Side-chain variants of a minibinder against a Bacteroidota acylphosphatase

The target was an acylphosphatase from Bacteroidota, with the sequence: MKKTISIFVSGKVQGVCYRQSTKSRAIEFGITGFVQNLKNGNVHIIATGTDLQLSQLIEWCRHGPDAAIVQNVEVTEIPLQEFDSFKIIRF

The starting design was a 90-residue minibinder, with the sequence: MTFKEAFEKLKGASKKEAVEILQELIESNPEFKKYYAEVLEEEPEADKSLLAILEQLIDALYLHAENEKNPKIIKEIKEAAEVAEKIYEQ

Co-folded model of the target and the binder:
């Protein structure tokens, strides 16, 4: 059973390859959706997958890539959305 | 250097070579330099690794394309950006 979550990641998370690393992990876990940088310095992720797949992504988000310093990961379930891939939204 | 010339040079480049090619483009293209500077200003604590620099250069290409009005130039920028993304993802 698939569901969709919204994740907000705060800390030193922009300019540290967080978006690309998120995409690589999402594809590895079988997750679809997207990731983007927000103006407030946070990273925002919309992810669709099974509970197990999403749990793997959430746990990865708490650490991020080596250059990141993750301070908070806020997860909210939202209405189901279907995606055909996992993308980085840049502009 | 033009965006079309950068696209041709990027084909088959390593990650290090891609950074070097795009940095040469900065020196020859004042508008691209401006958009790269904007990306850097929004990421003051960005890492200085090869991959982080390449990511920022790719971001700058897309930012430039978003603000360009000439469709031919927009296409050339996006072609360069897409090759650079493939290199980044290898």
């Amino acid at each position: 059973m698939k569901k969709t979550i919204s994740i907000f990641v705060s800390g030193k998370v922009q300019g540290v390859c967080y978006r690309q690393s998120t995409k690589s992990r999402a594809i590895e876990f079988g997750i679809t959706g997207f990731v983007q940088n927000l103006k407030n310095g946070n990273v925002h992720i919309i992810a669709t997958g099974t509970d197990l797949q999403l749990s793997q992504l959430i746990e990865w988000c708490r650490h991020g890539p080596d250059a990141a310093i993750v301070q908070n990961v806020e997860v909210t379930e939202i209405p189901l959305q279907e995606f055909d891939s996992f993308k980085i939204i840049r502009f | 250097m033009t965006f079309k010339e950068a696209f041709e040079k990027l084909k088959g480049a390593s990650k290090k070579e891609a950074v070097e090619i795009l940095q040469e483009l900065i020196e020859s293209n004042p508008e691209f330099k401006k958009y790269y500077a904007e990306v850097l200003e929004e990421e003051p604590e960005a890492d200085k690794s090869l991959l982080a620099i390449l990511e920022q250069l790719i971001d700058a290409l897309y930012l430039h394309a978003e603000n360009e009005k000439n469709p031919k130039i927009i296409k050339e920028i996006k072609e360069a950006a897409e090759v650079a993304e493939k290199i980044y993802e290898q």

All structures and all effects on binding described here were computed predictions rather than measurements.

The first candidate, D59→Q, was predicted to weaken binding relative to the starting design, which served as the initial baseline. D59, in helix 4 of the binder, had formed salt bridges with the target's R19 and R90. The variant could not be placed reliably on the target, plausibly because a neutral amide cannot balance these arginines as a carboxylate does.

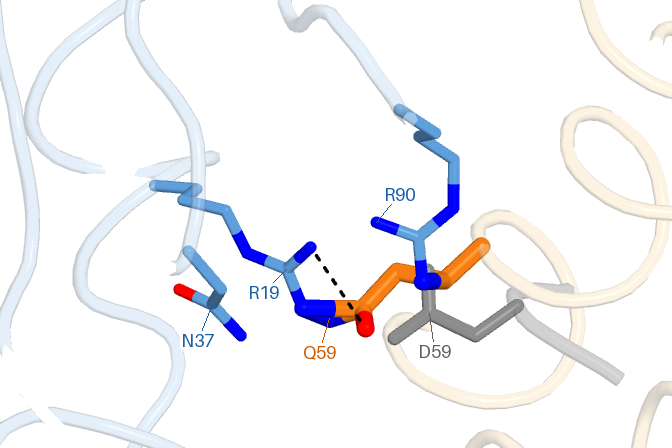
D59→Q, with the old side chain in gray, the new one in orange and target residues R19, N37 and R90 in blue. Only one of the repeated predictions is pictured each time, with dashes for its possible hydrogen bonds; the description keeps to bonds found in a majority of the models.

D59→S was also predicted to impair binding, and the baseline stood. Serine is both uncharged and shorter than aspartate, so it probably could not hold the target's arginines either, although the modelled complex was too uncertain to show its contacts.

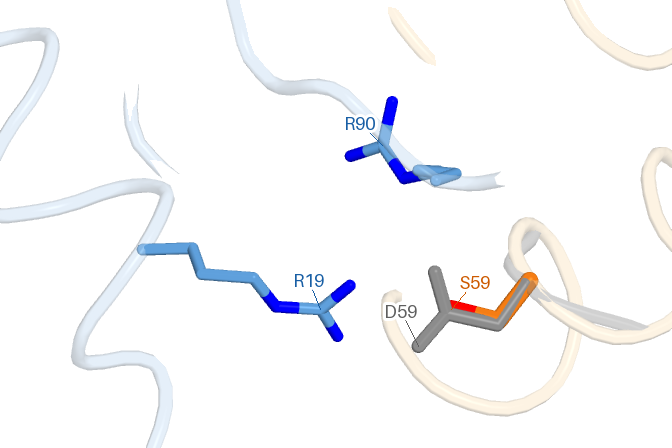
D59→S laid onto the baseline pose, with target residues R19 and R90.

E42→M was predicted to strengthen binding greatly and became the baseline. At this position in binder helix 3, glutamate had made no consistent contact, whereas methionine lay against F91, the target's terminal residue. The binder's D59 also gained contact with F91. A flexible, nonpolar side chain presumably suited the aromatic ring better than a charged one.

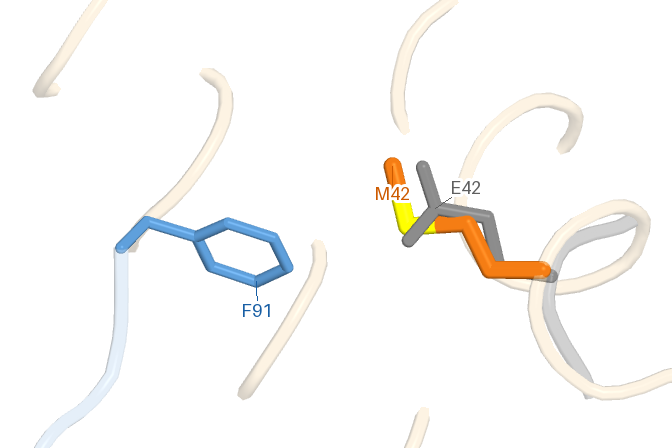
E42→M beside target residue F91.

The candidate E43→Q + E66→K was predicted to improve binding, and both changes were carried forward. In a binder loop, E43 had been hydrogen-bonded to the target's N37, while Q43 rested against the target's Q14 instead. In helix 4, E66 had only grazed the target's F91, but K66 packed against it, as lysine's long hydrocarbon stem allows. The contributions of the two changes could not be separated.

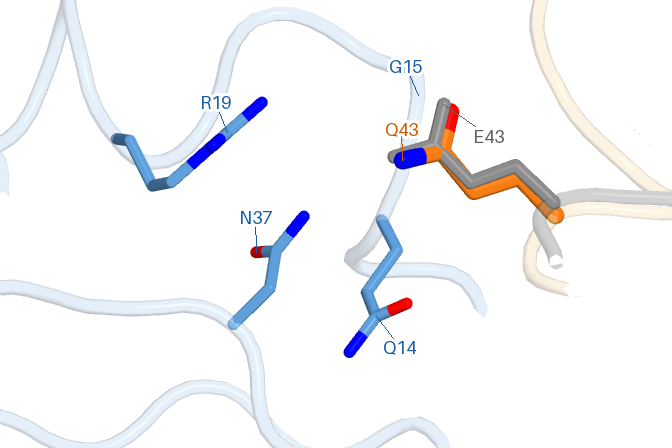
E43→Q with target residues Q14, G15, R19 and N37.

With E85→W, binding was predicted to weaken sharply, and the change was dropped. E85, in binder helix 5, had formed a salt bridge with the target's R90. No dependable arrangement emerged for the variant, suggesting that a bulky indole was a poor substitute for that charge pair.

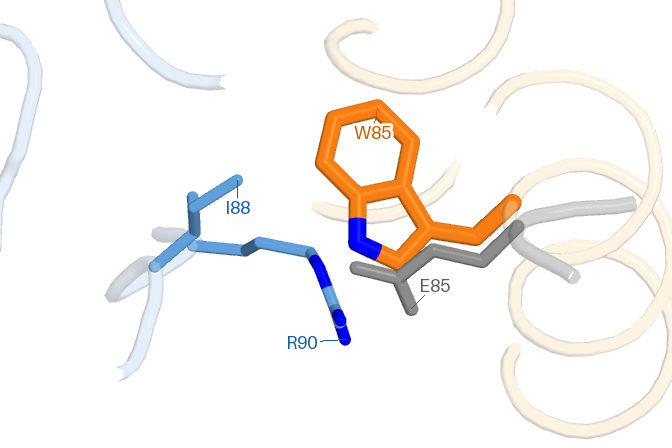
E85→W with target residues I88 and R90.

A46→S was predicted to impair binding severely and was not kept. A46, in the binder loop, had sat against the target's G15. Serine made no lasting contact, and the neighbouring binder residue D47 lost touch with the target's A67. Glycine lets a methyl group approach the backbone closely, and an added hydroxyl may have been hard to accommodate there.

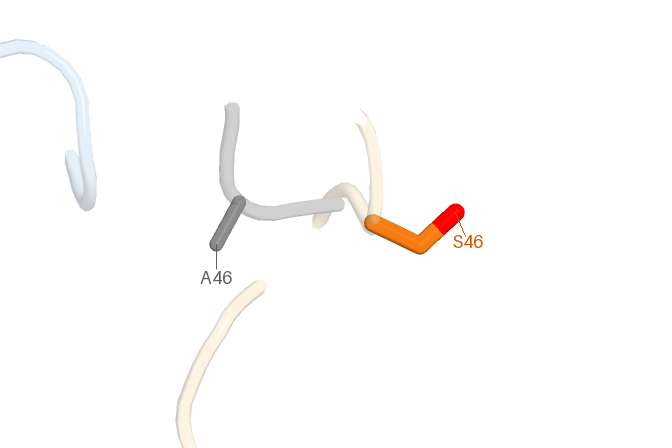
A46→S with the old binder laid onto the new pose, where no target residue is near enough to be drawn.

E89→S left predicted binding essentially unchanged, so the baseline was retained. E89, near the end of binder helix 5, had packed against the target's Q20 and formed a salt bridge with its K23, whereas serine only brushed Q20. This salt bridge apparently contributed little, as is common for charge pairs that compete with water.

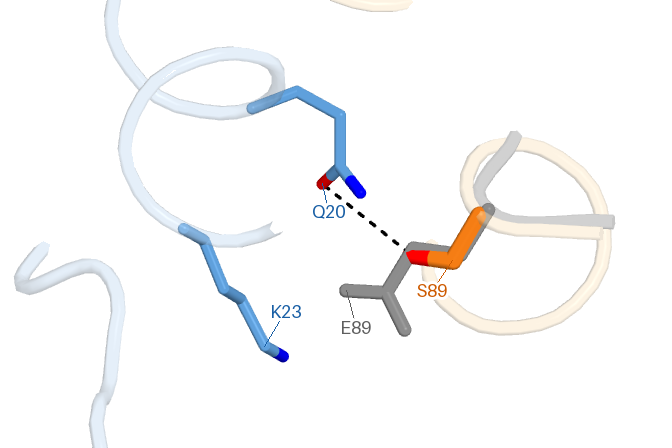
E89→S with target residues Q20 and K23.

E55→Q, in binder helix 4, was predicted to make little difference to binding and was not adopted. E55 had lain against the target's C17, hydrogen-bonded to its backbone and formed a salt bridge with the target's R19. Glutamine instead hydrogen-bonded to target residues Q20 and R90 and packed against Q20. Elsewhere, binder Q43 gained contact with target G15, and binder E89 lost contact with target Q20. The new interactions seem to have roughly offset the old.

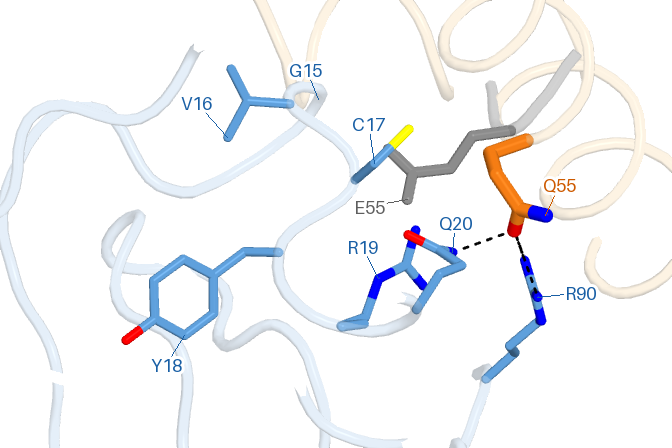
E55→Q with target residues G15 to Q20 and R90.

The change Y88→Q was predicted to weaken binding substantially and was discarded. The tyrosine, in binder helix 5, had covered the target's C17 and Q20, and without it the binder's position was uncertain. The broad ring probably supplied a packing surface that a slender, polar side chain could not.

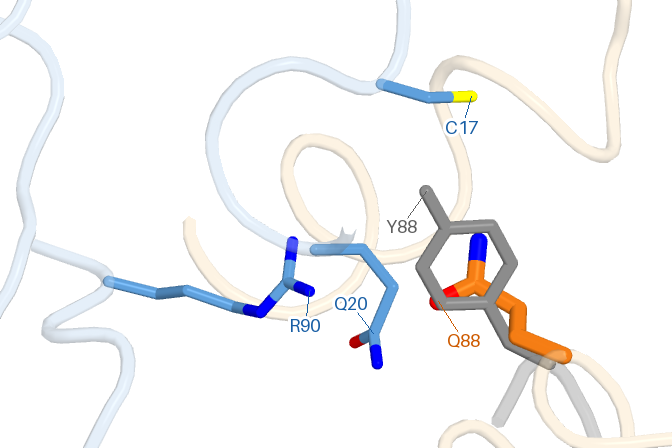
Y88→Q laid onto the baseline pose, with target residues C17, Q20 and R90.

Y62→W + E85→Y was predicted to impair binding greatly, and neither change was kept. In binder helix 4, W62 lay against the target's R90 as Y62 had. Y85 exchanged the salt bridge with R90 for packing against the target's Q20 and I88, while binder E89 lost its contact with Q20. Loss of the charge at position 85 would fit the result for E85→W, but the larger ring at position 62 may also have contributed.

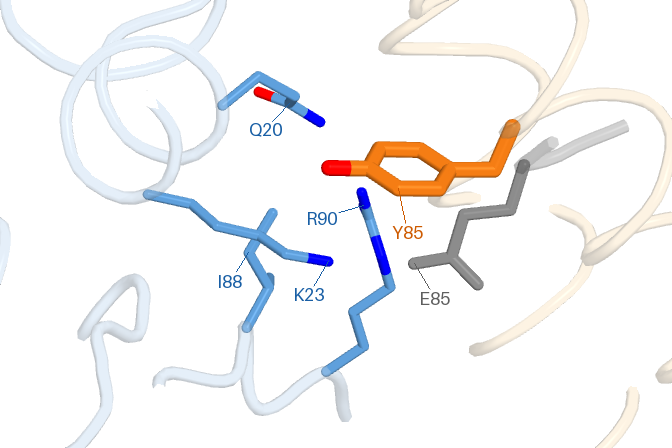
E85→Y with target residues Q20, K23, I88 and R90.

For D59→Y, binding was predicted to weaken drastically, leaving the baseline in place. The aspartate had paired with the target's R19 and R90 and touched its F91, while the variant gave no trustworthy complex. Tyrosine removed the charge, as glutamine and serine had, and its bulk may additionally have crowded the site.

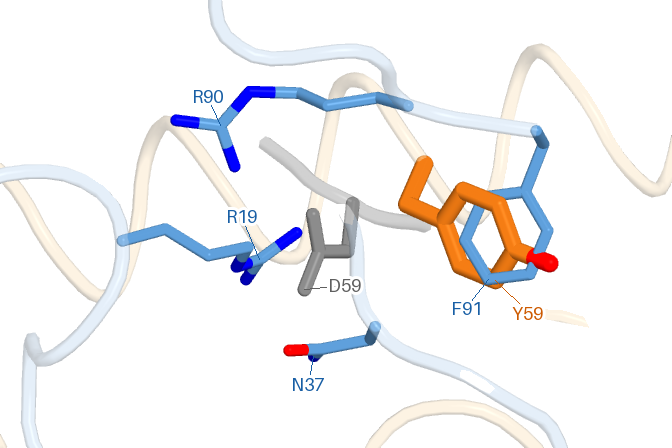
D59→Y laid onto the baseline pose, with target residues R19, N37, R90 and F91.

E55→R was predicted to impair binding severely and was rejected. Glutamate had engaged the target's C17 and R19, but the arginine's contacts could not be assigned with confidence. Since neutral glutamine had been tolerated, the likely difficulty was the introduction of a long, positive side chain near the target's R19 and R90, more than the loss of the acid.

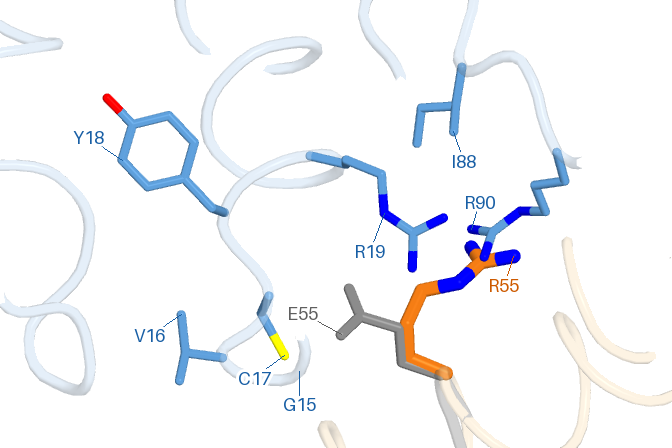
E55→R laid onto the baseline pose, with target residues G15 to R19, I88 and R90.

Together, A46→E + Y62→L were predicted to weaken binding greatly, and both were set aside. The binder's A46 had rested on target G15 and its Y62 on target R90, but the variant had no well-defined placement. Glutamate may have been too large or polar for the close approach to G15, and leucine lacks a flat ring to lay against arginine. Either change, or both, could have been responsible.

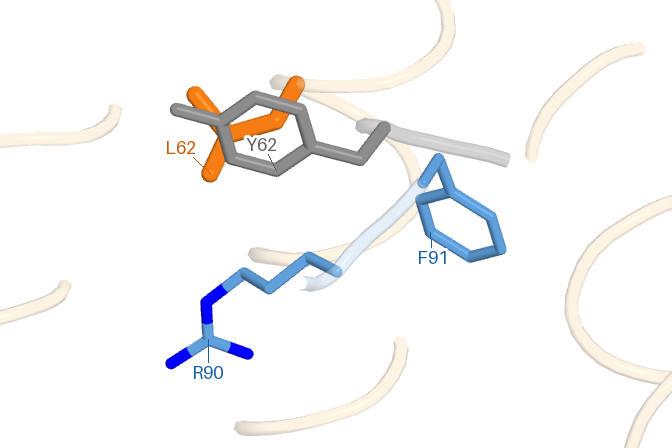
Y62→L with target residues R90 and F91.

E55→D was predicted to strengthen binding and entered the baseline. Aspartate gave up glutamate's contacts with the target's C17, kept the salt bridge with its R19, and added a salt bridge and a backbone hydrogen bond with its R90. Shortening the side chain by a methylene group appears to have positioned the same charge where it could serve both arginines.

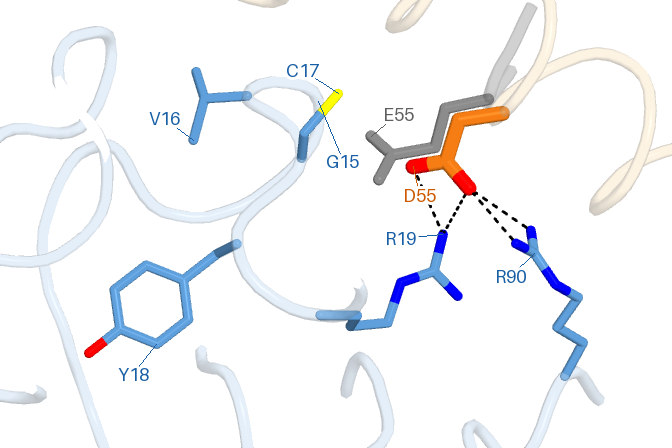
E55→D with target residues G15 to R19 and R90.

The candidate D59→V was predicted to impair binding heavily and was not carried forward. D59 had still bridged the target's R19 and R90 and touched its F91, whereas the valine variant could not be modelled reliably in the complex. Even with the binder's D55 engaging the same arginines, position 59 seemed to need its own negative charge.

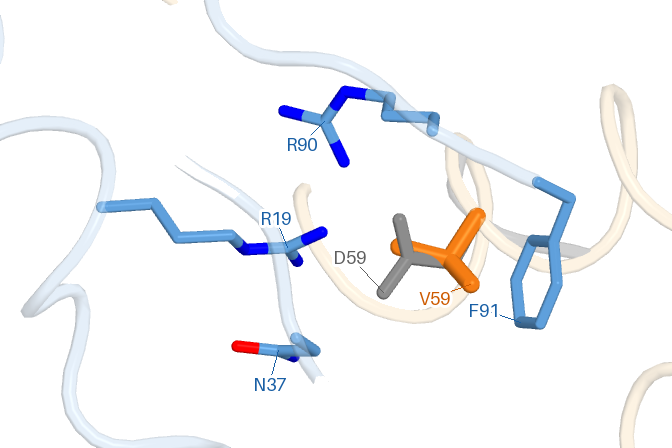
D59→V laid onto the baseline pose, with target residues R19, N37, R90 and F91.

With D47→L, predicted binding stayed about the same, and the baseline kept its aspartate. This binder loop residue was hydrogen-bonded to the target's G15, backbone to backbone, both before and after the change, which may explain the tolerance for such a different side chain. Leucine also packed against the target's V16 and A67, and the contacts did not explain why this brought no gain.

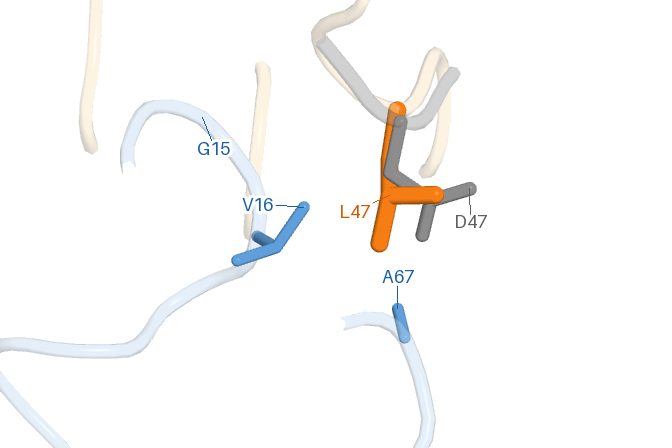
D47→L with target residues G15, V16 and A67.

M42→E + K66→E, which restored the starting residues at both positions, was predicted to weaken binding and was not retained. E66 still lay against the target's F91, but E42 left that ring and only skimmed the target's Q14, and the binder's V39 also lost contact with F91. Reduced nonpolar cover of the ring would agree with the result for E42→M alone, although an effect of position 66 could not be excluded.

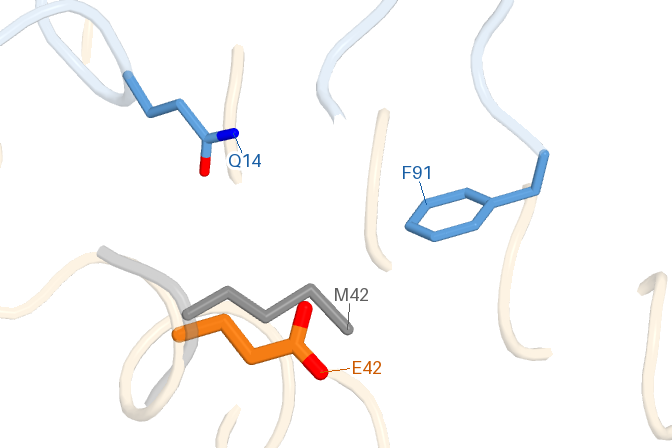
M42→E with target residues Q14 and F91.

The best design in the series thus carried E42→M + E43→Q + E55→D + E66→K. Its interface was modelled with confidence, and the combined changes were predicted to improve binding greatly over the starting design. Its sequence was: MTFKEAFEKLKGASKKEAVEILQELIESNPEFKKYYAEVLEMQPEADKSLLAILDQLIDALYLHAKNEKNPKIIKEIKEAAEVAEKIYEQ

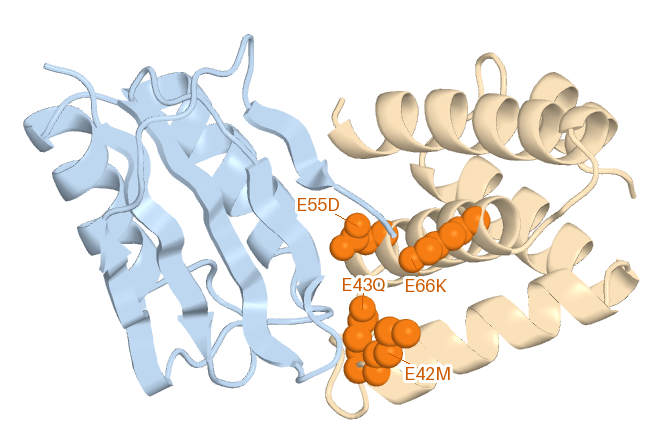
The final complex, with the target in pale blue, the binder in pale orange and side chains that differ from the start as orange spheres.

Overall, the predictions favored a binder that met the target's R19 and R90 with acidic side chains: aspartate at positions 55 and 59, and glutamate at 85. They also favored packing around the target's F91, most clearly from methionine at 42, accompanied by the binder's V39, L63 and K66. A small alanine at 46 suited the target's G15, and tyrosine at 88 suited its C17 and Q20. The binder's Y62 lay against the target's R90 but was never varied alone, and Q43 and K66 were favored only as a pair. Binder positions 47 and 89 tolerated the replacements tried. The predictions argued against removing the charge at 59, placing a positive residue at 55 or an aromatic one at 85, and substituting polar side chains for the methionine at 42, the alanine at 46 or the ring at 88.